Fitting a helical minibinder to a putative pre-16S rRNA nuclease

A protein surface that mixes exposed hydrophobic side chains with charged ones asks two things of a partner: cover the greasy parts, and compensate any charge that is taken away from water. That is our problem on a bacterial putative pre-16S rRNA nuclease, which we approach with a 64-residue binder of two helices. Every structure and binding effect here comes from prediction rather than measurement.

Here is the target: MKILGIDYGRKKMGLAIAIEKLAEPYDVIRIQKAGEATTKIGEIVKKEGVERVVVGISEGAMGAETRSFGKRLSGRLGIKVEFWDETLSTQDSQALSIEAGLSRKKRRGLEDAFAAAVMLQSYLERR

And here is the starting binder: MSKEKIESLKKRIKRQENWLEFGKEFIKEIKDPKKKKKLKEYYNQGKKQHKKVQKELKELIKKQ

The two are predicted to dock like this:
């Protein structure tokens, strides 16, 4: 079973794929237009043969928006979408910020994809 | 068939290389020792999977 993990964001989203119960950072997608996210994710789901999507969610202002996104994605793609409440701590966020400060174009995107992979791996290990 | 699989494996290997390099540096910055240990274990699983995929690619190229 291939599972796509999404670290939701309004302008960019980190993506990870789990194969054989090991999550790997996959990509970061950037969102410029409405509907672009579901289109890009749909292409990846088809290309990679993804069977389930797990969207990382946290409490607060983004939570409701993230749930709305997940519901739209599920309806649009006809795929199971689950939410997983696992967020990086303040210290983890600080580490990611330091790495971002050292960024090259490609390297800047890796932090969001890595965050998605860490979230997805915790989902896999919940059992 | 095998050409498409080879290209897929090459792309996956490149992604693995990028995230293993990033993950190594990220884990150094984690302060919580319990979380750091869990991330190191996850990172080591990624290294093993990377070697497995490299071997798979090598074997597939030999059979081509």
């Amino acid at each position: 079973m291939k599972i796509l993990g999404i670290d939701y964001g309004r302008k960019k989203m980190g993506l990870a794929i789990a194969i054989e119960k090991l999550a790997e950072p996959y990509d970061v997608i950037r969102i410029q237009k409405a509907g672009e996210a579901t289109t890009k994710i749909g292409e990846i789901v088809k290309k990679e043969g993804v069977e389930r999507v797990v969207v990382g969610i946290s409490e607060g202002a983004m939570g409701a928006e993230t749930r709305s996104f997940g519901k739209r994605l599920s309806g649009r793609l006809g795929i199971k979408v689950e939410f997983w409440d696992e967020t990086l701590s303040t210290q983890d966020s600080q580490a990611l910020s330091i790495e971002a400060g050292l960024s090259r174009k490609k390297r800047r995107g890796l932090e969001d994809a890595f965050a998605a992979a860490v979230m997805l791996q915790s989902y896999l290990e919940r059992r | 068939m095998s050409k498409e699989k080879i290209e897929s494996l090459k792309k996956r290997i490149k992604r693995q290389e990028n995230w293993l390099e990033f993950g190594k540096e990220f884990i150094k910055e984690i302060k919580d020792p319990k979380k750091k240990k869990k991330l190191k274990e996850y990172y080591n699983q990624g290294k093993k999977q990377h070697k497995k995929v490299q071997k798979e690619l090598k074997e597939l190229i030999k059979k081509q």

Each step mutates the best binder so far, the incumbent. Residues belong to the binder unless I call them the target's.

We begin with Q16V+E25D+L39A. Gln16 hydrogen-bonds to target Glu24, Leu39 rests on target Val118, and Glu25 has no regular partner. The combination is predicted to weaken binding greatly. The variant cannot be placed reliably on the target; losing a hydrogen bond and a hydrophobic contact together is a plausible cause.

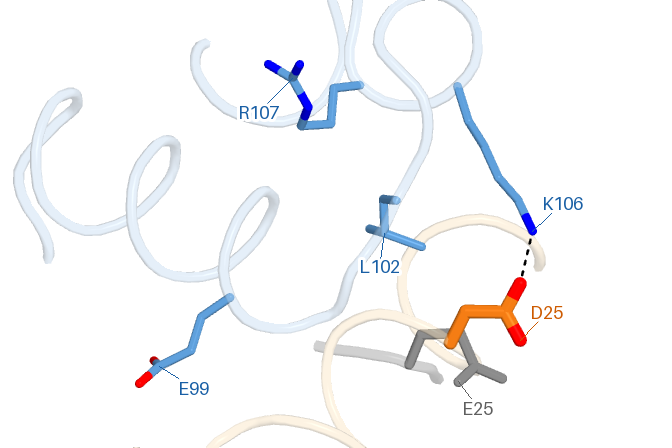
E25D is shown with target Glu99, Leu102, Lys106 and Arg107, with the old side chain gray, the new one orange and target residues blue. These views use one predicted model apiece and draw its polar contacts as dashes; the text goes by what most predictions agree on, which may be fewer bonds.

Next comes R12P+K35Q+Q45M. Arg12 lies against target Ile19 and forms a salt bridge with target Glu24, Lys35 pairs with target Asp92, and Gln45 touches target Leu22. Predicted binding weakens sharply, and no convincing complex emerges. Both mutated charges had partners, and proline probably disturbs the first helix as well.

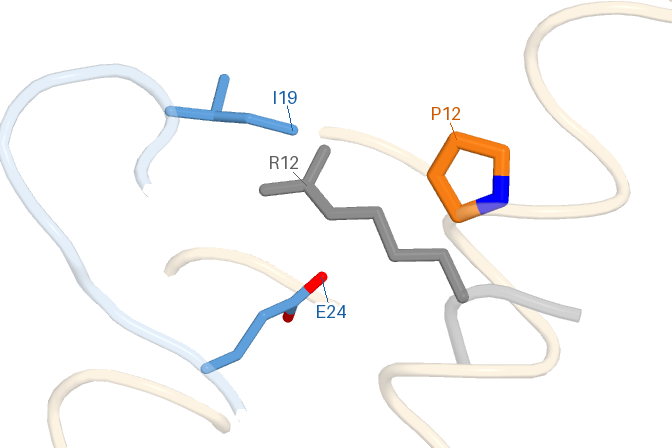
R12P appears beside target Ile19 and Glu24.

R12N+N18A+K31Q replaces the same arginine, along with Asn18 and Lys31, which only graze target Leu110 and Gln91, respectively. This is predicted to weaken binding severely. Asn12 hardly reaches target Glu24, and Lys52 loses its salt bridge to target Glu20. The short, neutral replacement for arginine is the leading suspect.

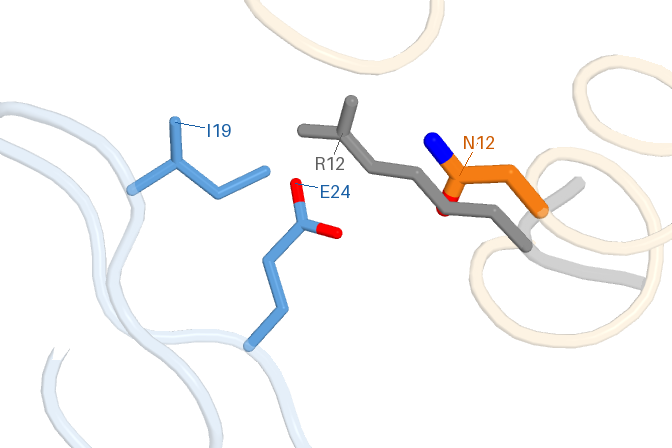
R12N is drawn with target Ile19 and Glu24.

R12E changes only that arginine, the partner of target Ile19 and Glu24. The prediction is much weaker binding. Glu12 brings a negative charge close to target Glu24, so attraction has probably become repulsion. Elsewhere, Gln45 and Lys52 lose their contacts, and Glu29 nears the like charge of target Glu99.

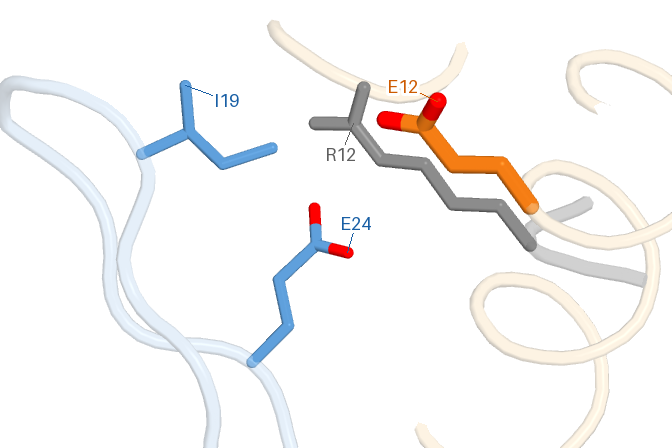
Target Ile19 and Glu24 accompany R12E.

Now take R12D+R15W+G23N. Besides Arg12, it replaces Arg15, which lies on target Tyr26, and Gly23, which just brushes target Phe114. Binding is expected to weaken greatly, and the docked arrangement is uncertain. Another acid at position 12 could be enough to explain this, although the other mutations may contribute.

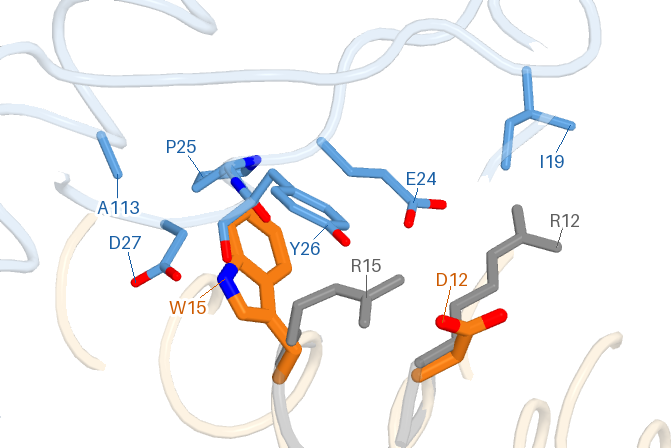
R15W+R12D is overlaid on the earlier design's pose, near target Ile19, Glu24, Pro25 and Tyr26.

R15W alone puts an indole in place of the arginine on target Tyr26. It is predicted to weaken binding. Yet Trp15 touches target Pro25, Tyr26 and Leu110, and hydrogen-bonds to the backbone of that proline. These richer contacts do not explain the loss.

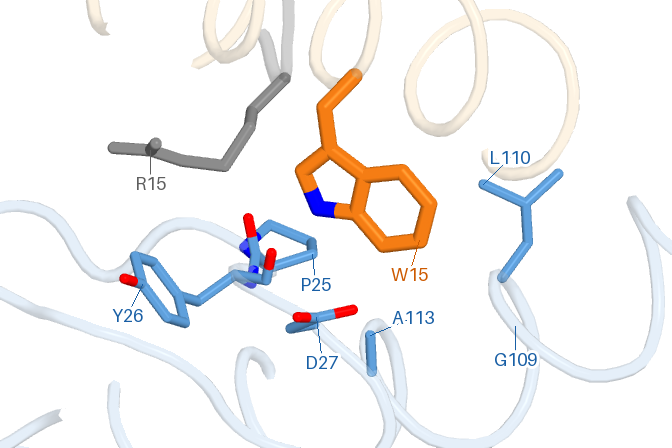
R15W is shown among target Pro25, Tyr26, Asp27 and Leu110.

On the second helix we have K38E+L39G+K52R. Lys38 skims target Glu125, Leu39 covers target Val118, and Lys52 pairs with target Glu20. Modelled binding weakens substantially. None of the new residues holds a contact, and Lys35 loses its bridge to target Asp92. Glycine may both uncover the hydrophobic surface and loosen the helix.

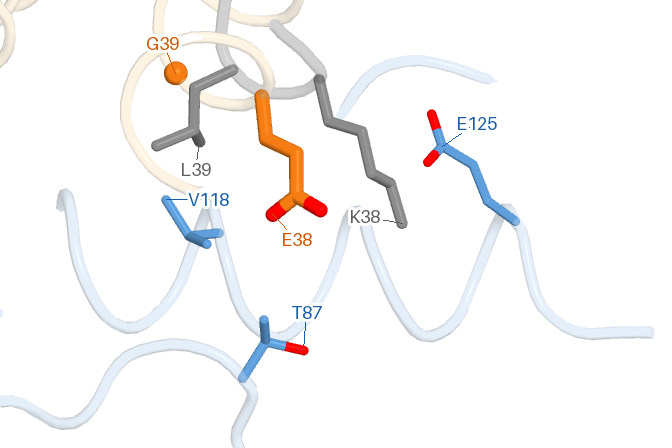
K38E+L39G appears with target Thr87, Val118 and Glu125.

R15E reverses the charge of the residue lying on target Tyr26. A large weakening of binding is predicted. Glu15 finds no lasting partner, Gln16 stops packing against target Glu24, and the Lys52 salt bridge goes. Taken with R15W, this suggests that arginine's reach and positive charge both suit the position.

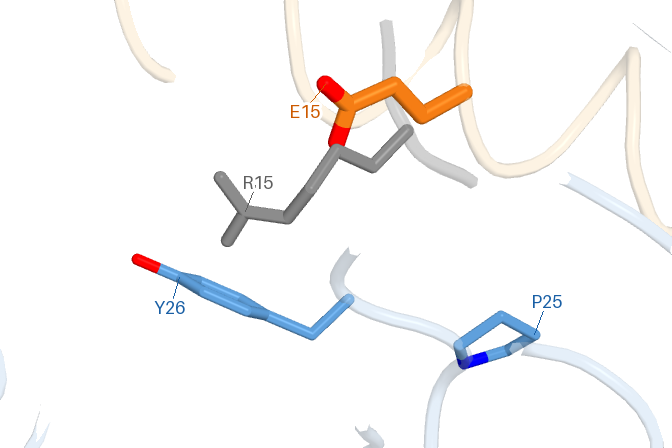
R15E is drawn beside target Pro25 and Tyr26.

In E21A+F26L+D32S, Phe26 sits on target Ala95, Leu96 and Phe114, while Glu21 has no stable contact and Asp32 grazes target Gln91. This step is predicted to weaken binding. Leu26 keeps target Leu96 and Phe114 and picks up target Ser97 and Leu102, but Leu39 leaves target Val118. Leucine may fill this patch less well than a flat ring, though the mutation is not isolated.

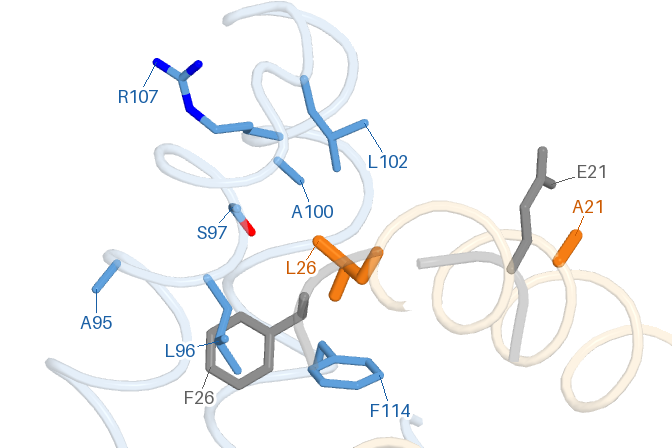
F26L+E21A is shown with target Ala95, Leu96, Leu102, Arg107 and Phe114.

Consider K11E+N18D+W19A. Lys11 is close to the like charge of target Lys47, Asn18 brushes target Leu110, and Trp19 lies across target Pro25 and Phe114. The trio is predicted to strengthen binding, and it becomes the incumbent. Glu11 now forms a salt bridge with target Lys47, while Asp18 remains peripheral. Ala19 still touches target Pro25, and Tyr42 gains contact with target Phe114, although it also did that in some losing variants. Turning repulsion into attraction is an appealing explanation, but removing the bulky tryptophan may matter too.

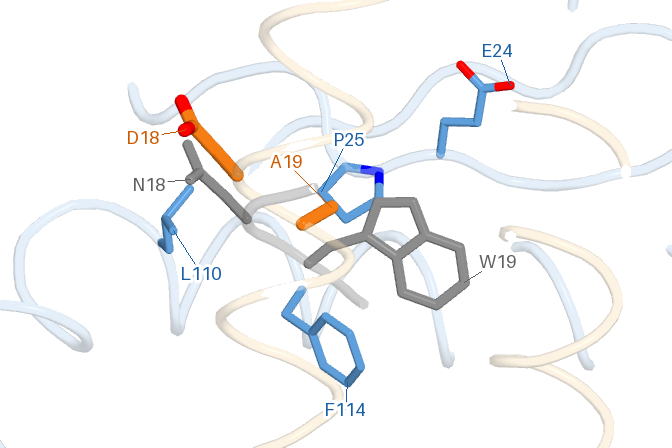
W19A+N18D appears with target Glu24, Pro25, Leu110 and Phe114.

From this incumbent comes E11Y+F22K+E25D. Glu11 holds the new salt bridge, Phe22 nestles among target Leu96, Leu110, Glu111 and Phe114, and Glu25 is unengaged. Computed binding weakens sharply. The binder shifts, Tyr11 has no steady partner, and Lys22, though touching target Leu110, approaches the positive target Arg108. A charge is probably a poor substitute for a ring in this largely hydrophobic spot.

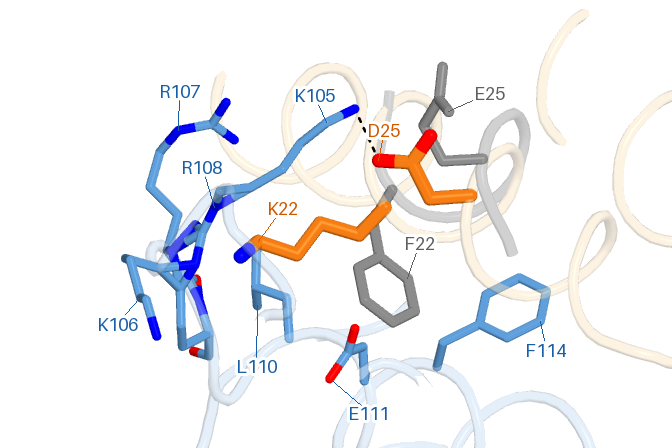
F22K+E25D is drawn with target Arg107, Arg108, Leu110, Glu111 and Phe114.

E11D+D18E+Y42F shortens the acid paired with target Lys47 and lengthens the one near target Leu110. It also takes the hydroxyl from Tyr42, which touches target Leu22, Phe114 and Gln121 and hydrogen-bonds to the backbone of target Ala23. Together these are predicted to weaken binding greatly. Asp11 loses the salt bridge, and Phe42 lies against target Phe114, Ala117, Val118 and Gln121 without the hydrogen bond. Either loss could be responsible: even conservative mutations can remove the very atoms that reach a partner.

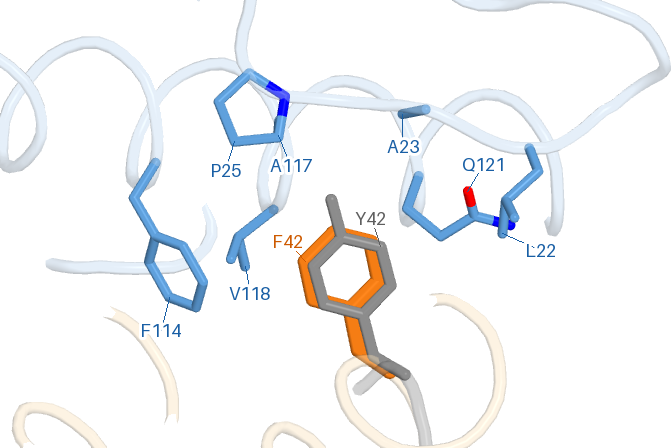
Y42F is shown among target Leu22, Ala23, Phe114, Val118 and Gln121.

E11Y+R12M+G23S replaces the partners of target Lys47 and Glu24, plus the glycine near target Phe114. Predicted binding is far weaker, with no trustworthy placement. The removal of both salt bridges is the likeliest reason, and serine's share is unknown.

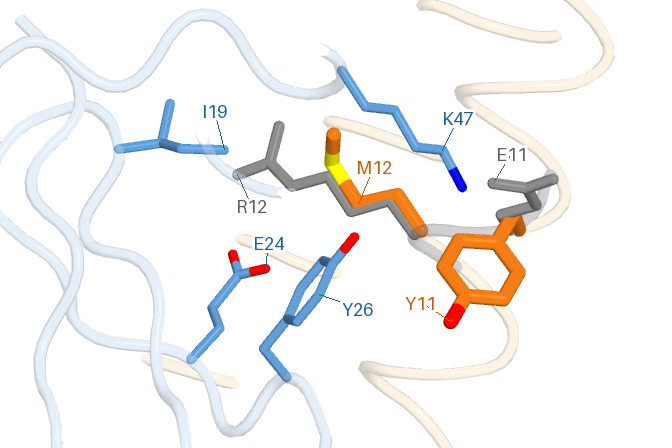
R12M+E11Y is superimposed on the earlier design's pose, with target Ile19, Glu24, Tyr26 and Lys47.

What about E21D+I30V+K52T? In the incumbent, Glu21 pairs with target Lys106, Ile30 skims target Ala95, and Lys52 pairs with target Glu20. Binding is predicted to stay essentially unchanged, so the incumbent remains. None of the shorter side chains keeps a contact. These salt bridges therefore seem dispensable, perhaps because water serves their charges about equally well.

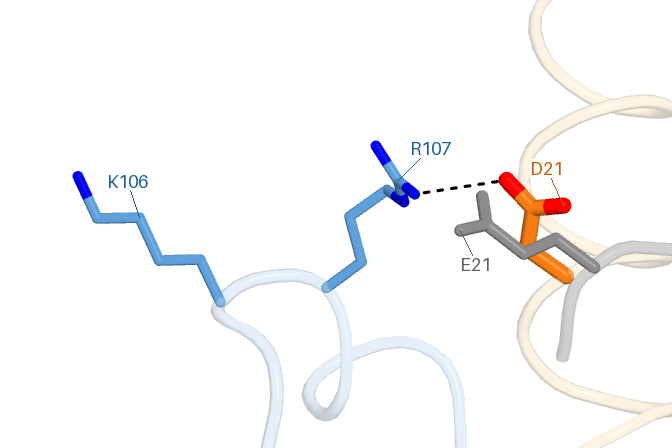
E21D appears beside target Lys106 and Arg107.

R15V+F22K+F26R changes the arginine on target Tyr26 and both phenylalanines around target Leu96 and Phe114. It is predicted to weaken binding severely, and no dependable complex is found. Presumably the hydrophobic patch is poorly served by positive charges, while valine lacks arginine's reach.

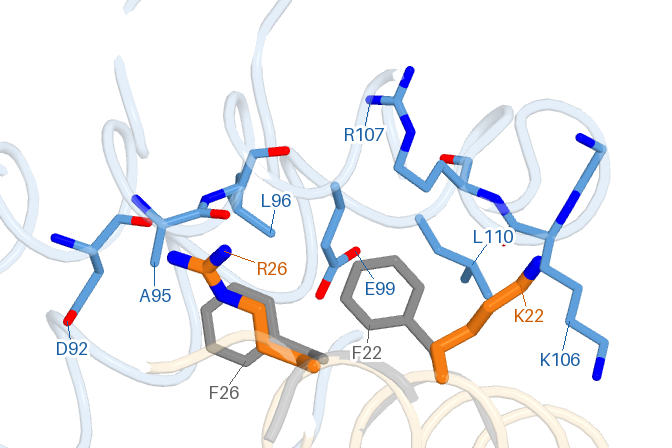
F22K+F26R is laid over the earlier design's pose, near target Ala95, Leu96, Arg107 and Leu110.

In R15I+A19G+E29K, Arg15 starts on target Tyr26, Ala19 on target Pro25, and Glu29 at the fringe of target Ile98. Expected binding weakens greatly. The binder's position is too uncertain to read contacts, but isoleucine and glycine both favor a helix less than the residues they replace, and may give up their packing.

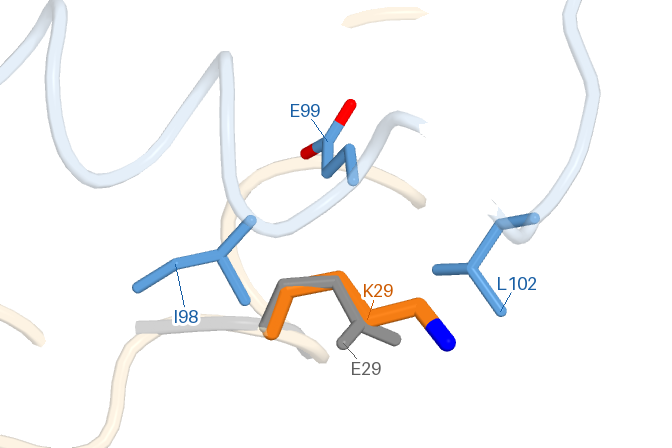
E29K is overlaid on the earlier design's pose, with target Ile98, Glu99 and Leu102.

K38W+G46L+Q49M returns us to the second helix. Lys38 now has no consistent partner, Gly46 grazes target Leu22, and Gln49 touches that leucine while hydrogen-bonding to target Glu20. This step is predicted to strengthen binding, and all three mutations are carried forward. Trp38 spreads over target Val118, Gln121 and Glu125, hydrogen-bonding to the last. Leu46 reaches target Glu24, and Met49 stays on target Leu22. The added buried surface probably outweighs the lost hydrogen bond, and replacing glycine may steady the helix, but we cannot divide the credit.

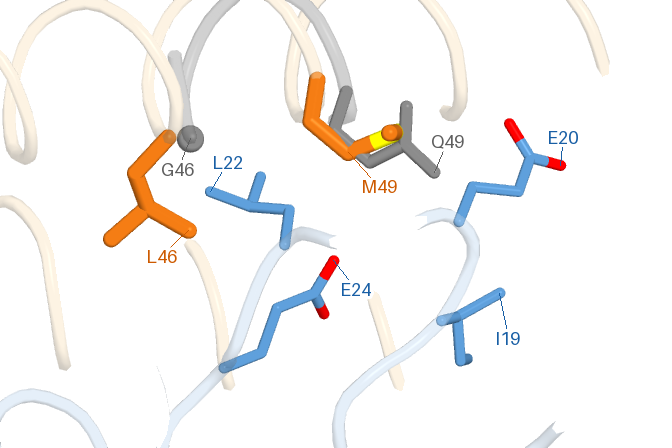
Q49M+G46L is shown with target Ile19, Glu20, Leu22 and Glu24.

G23V gives a side chain to the glycine that only brushes target Phe114. Predicted binding strengthens, making this the incumbent. Val23 packs against that ring, and the binder shifts: Phe26 gains target Glu99 and Ala100, and Glu29 hydrogen-bonds to target Ser103. Meanwhile Glu21 parts from target Lys106, and Phe22 from target Leu102. Here the gain belongs to one mutation, which likely fills a gap and reseats the helix.

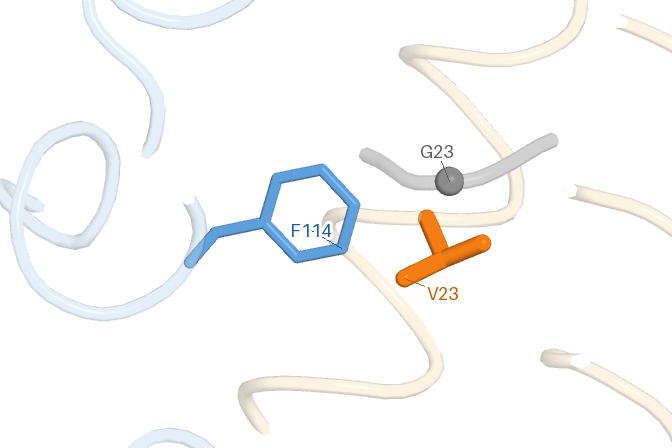
G23V is drawn beside target Phe114.

The best design overall thus carries K11E+N18D+W19A+G23V+K38W+G46L+Q49M. It is predicted to bind far more strongly than the start, with a confidently modelled interface.

Its sequence is: MSKEKIESLKERIKRQEDALEFVKEFIKEIKDPKKKKWLKEYYNQLKKMHKKVQKELKELIKKQ

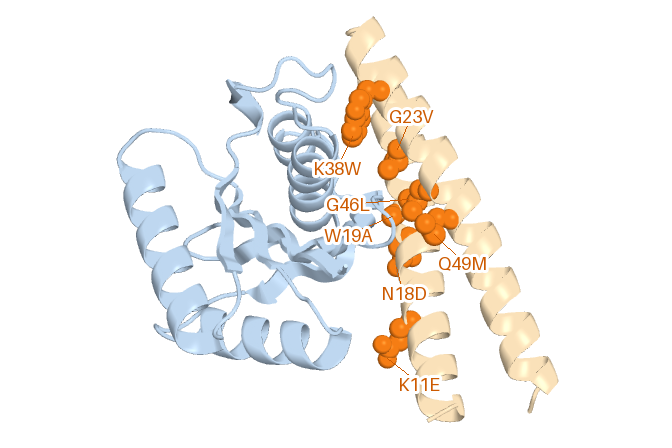
The whole final complex is shown with the target pale blue, the binder pale orange and side chains that differ from the start as orange spheres.

So what does this target want? Early in the first helix, the predictions favor matched polar side chains with enough reach: Glu11 for target Lys47, Arg12 and Gln16 for target Glu24, and Arg15 over target Tyr26. Farther along, they favor a small Ala19 on target Pro25, then hydrophobic Phe22, Val23 and Phe26 around target Phe114. Single mutations support positions 12, 15 and 23; the rest is inferred from combinations and contacts.

On the second helix, they favor bulky Trp38 and Leu39, both now on target Leu96, with Tyr42 bonded to the backbone of target Ala23 and nonpolar Leu46 and Met49 on target Leu22. They argue against acids at 12 or 15, positive charges at 22 or 26, a truncated side chain at 39, and new glycines or prolines within the helices. The salt bridges from positions 21 and 52 appear optional.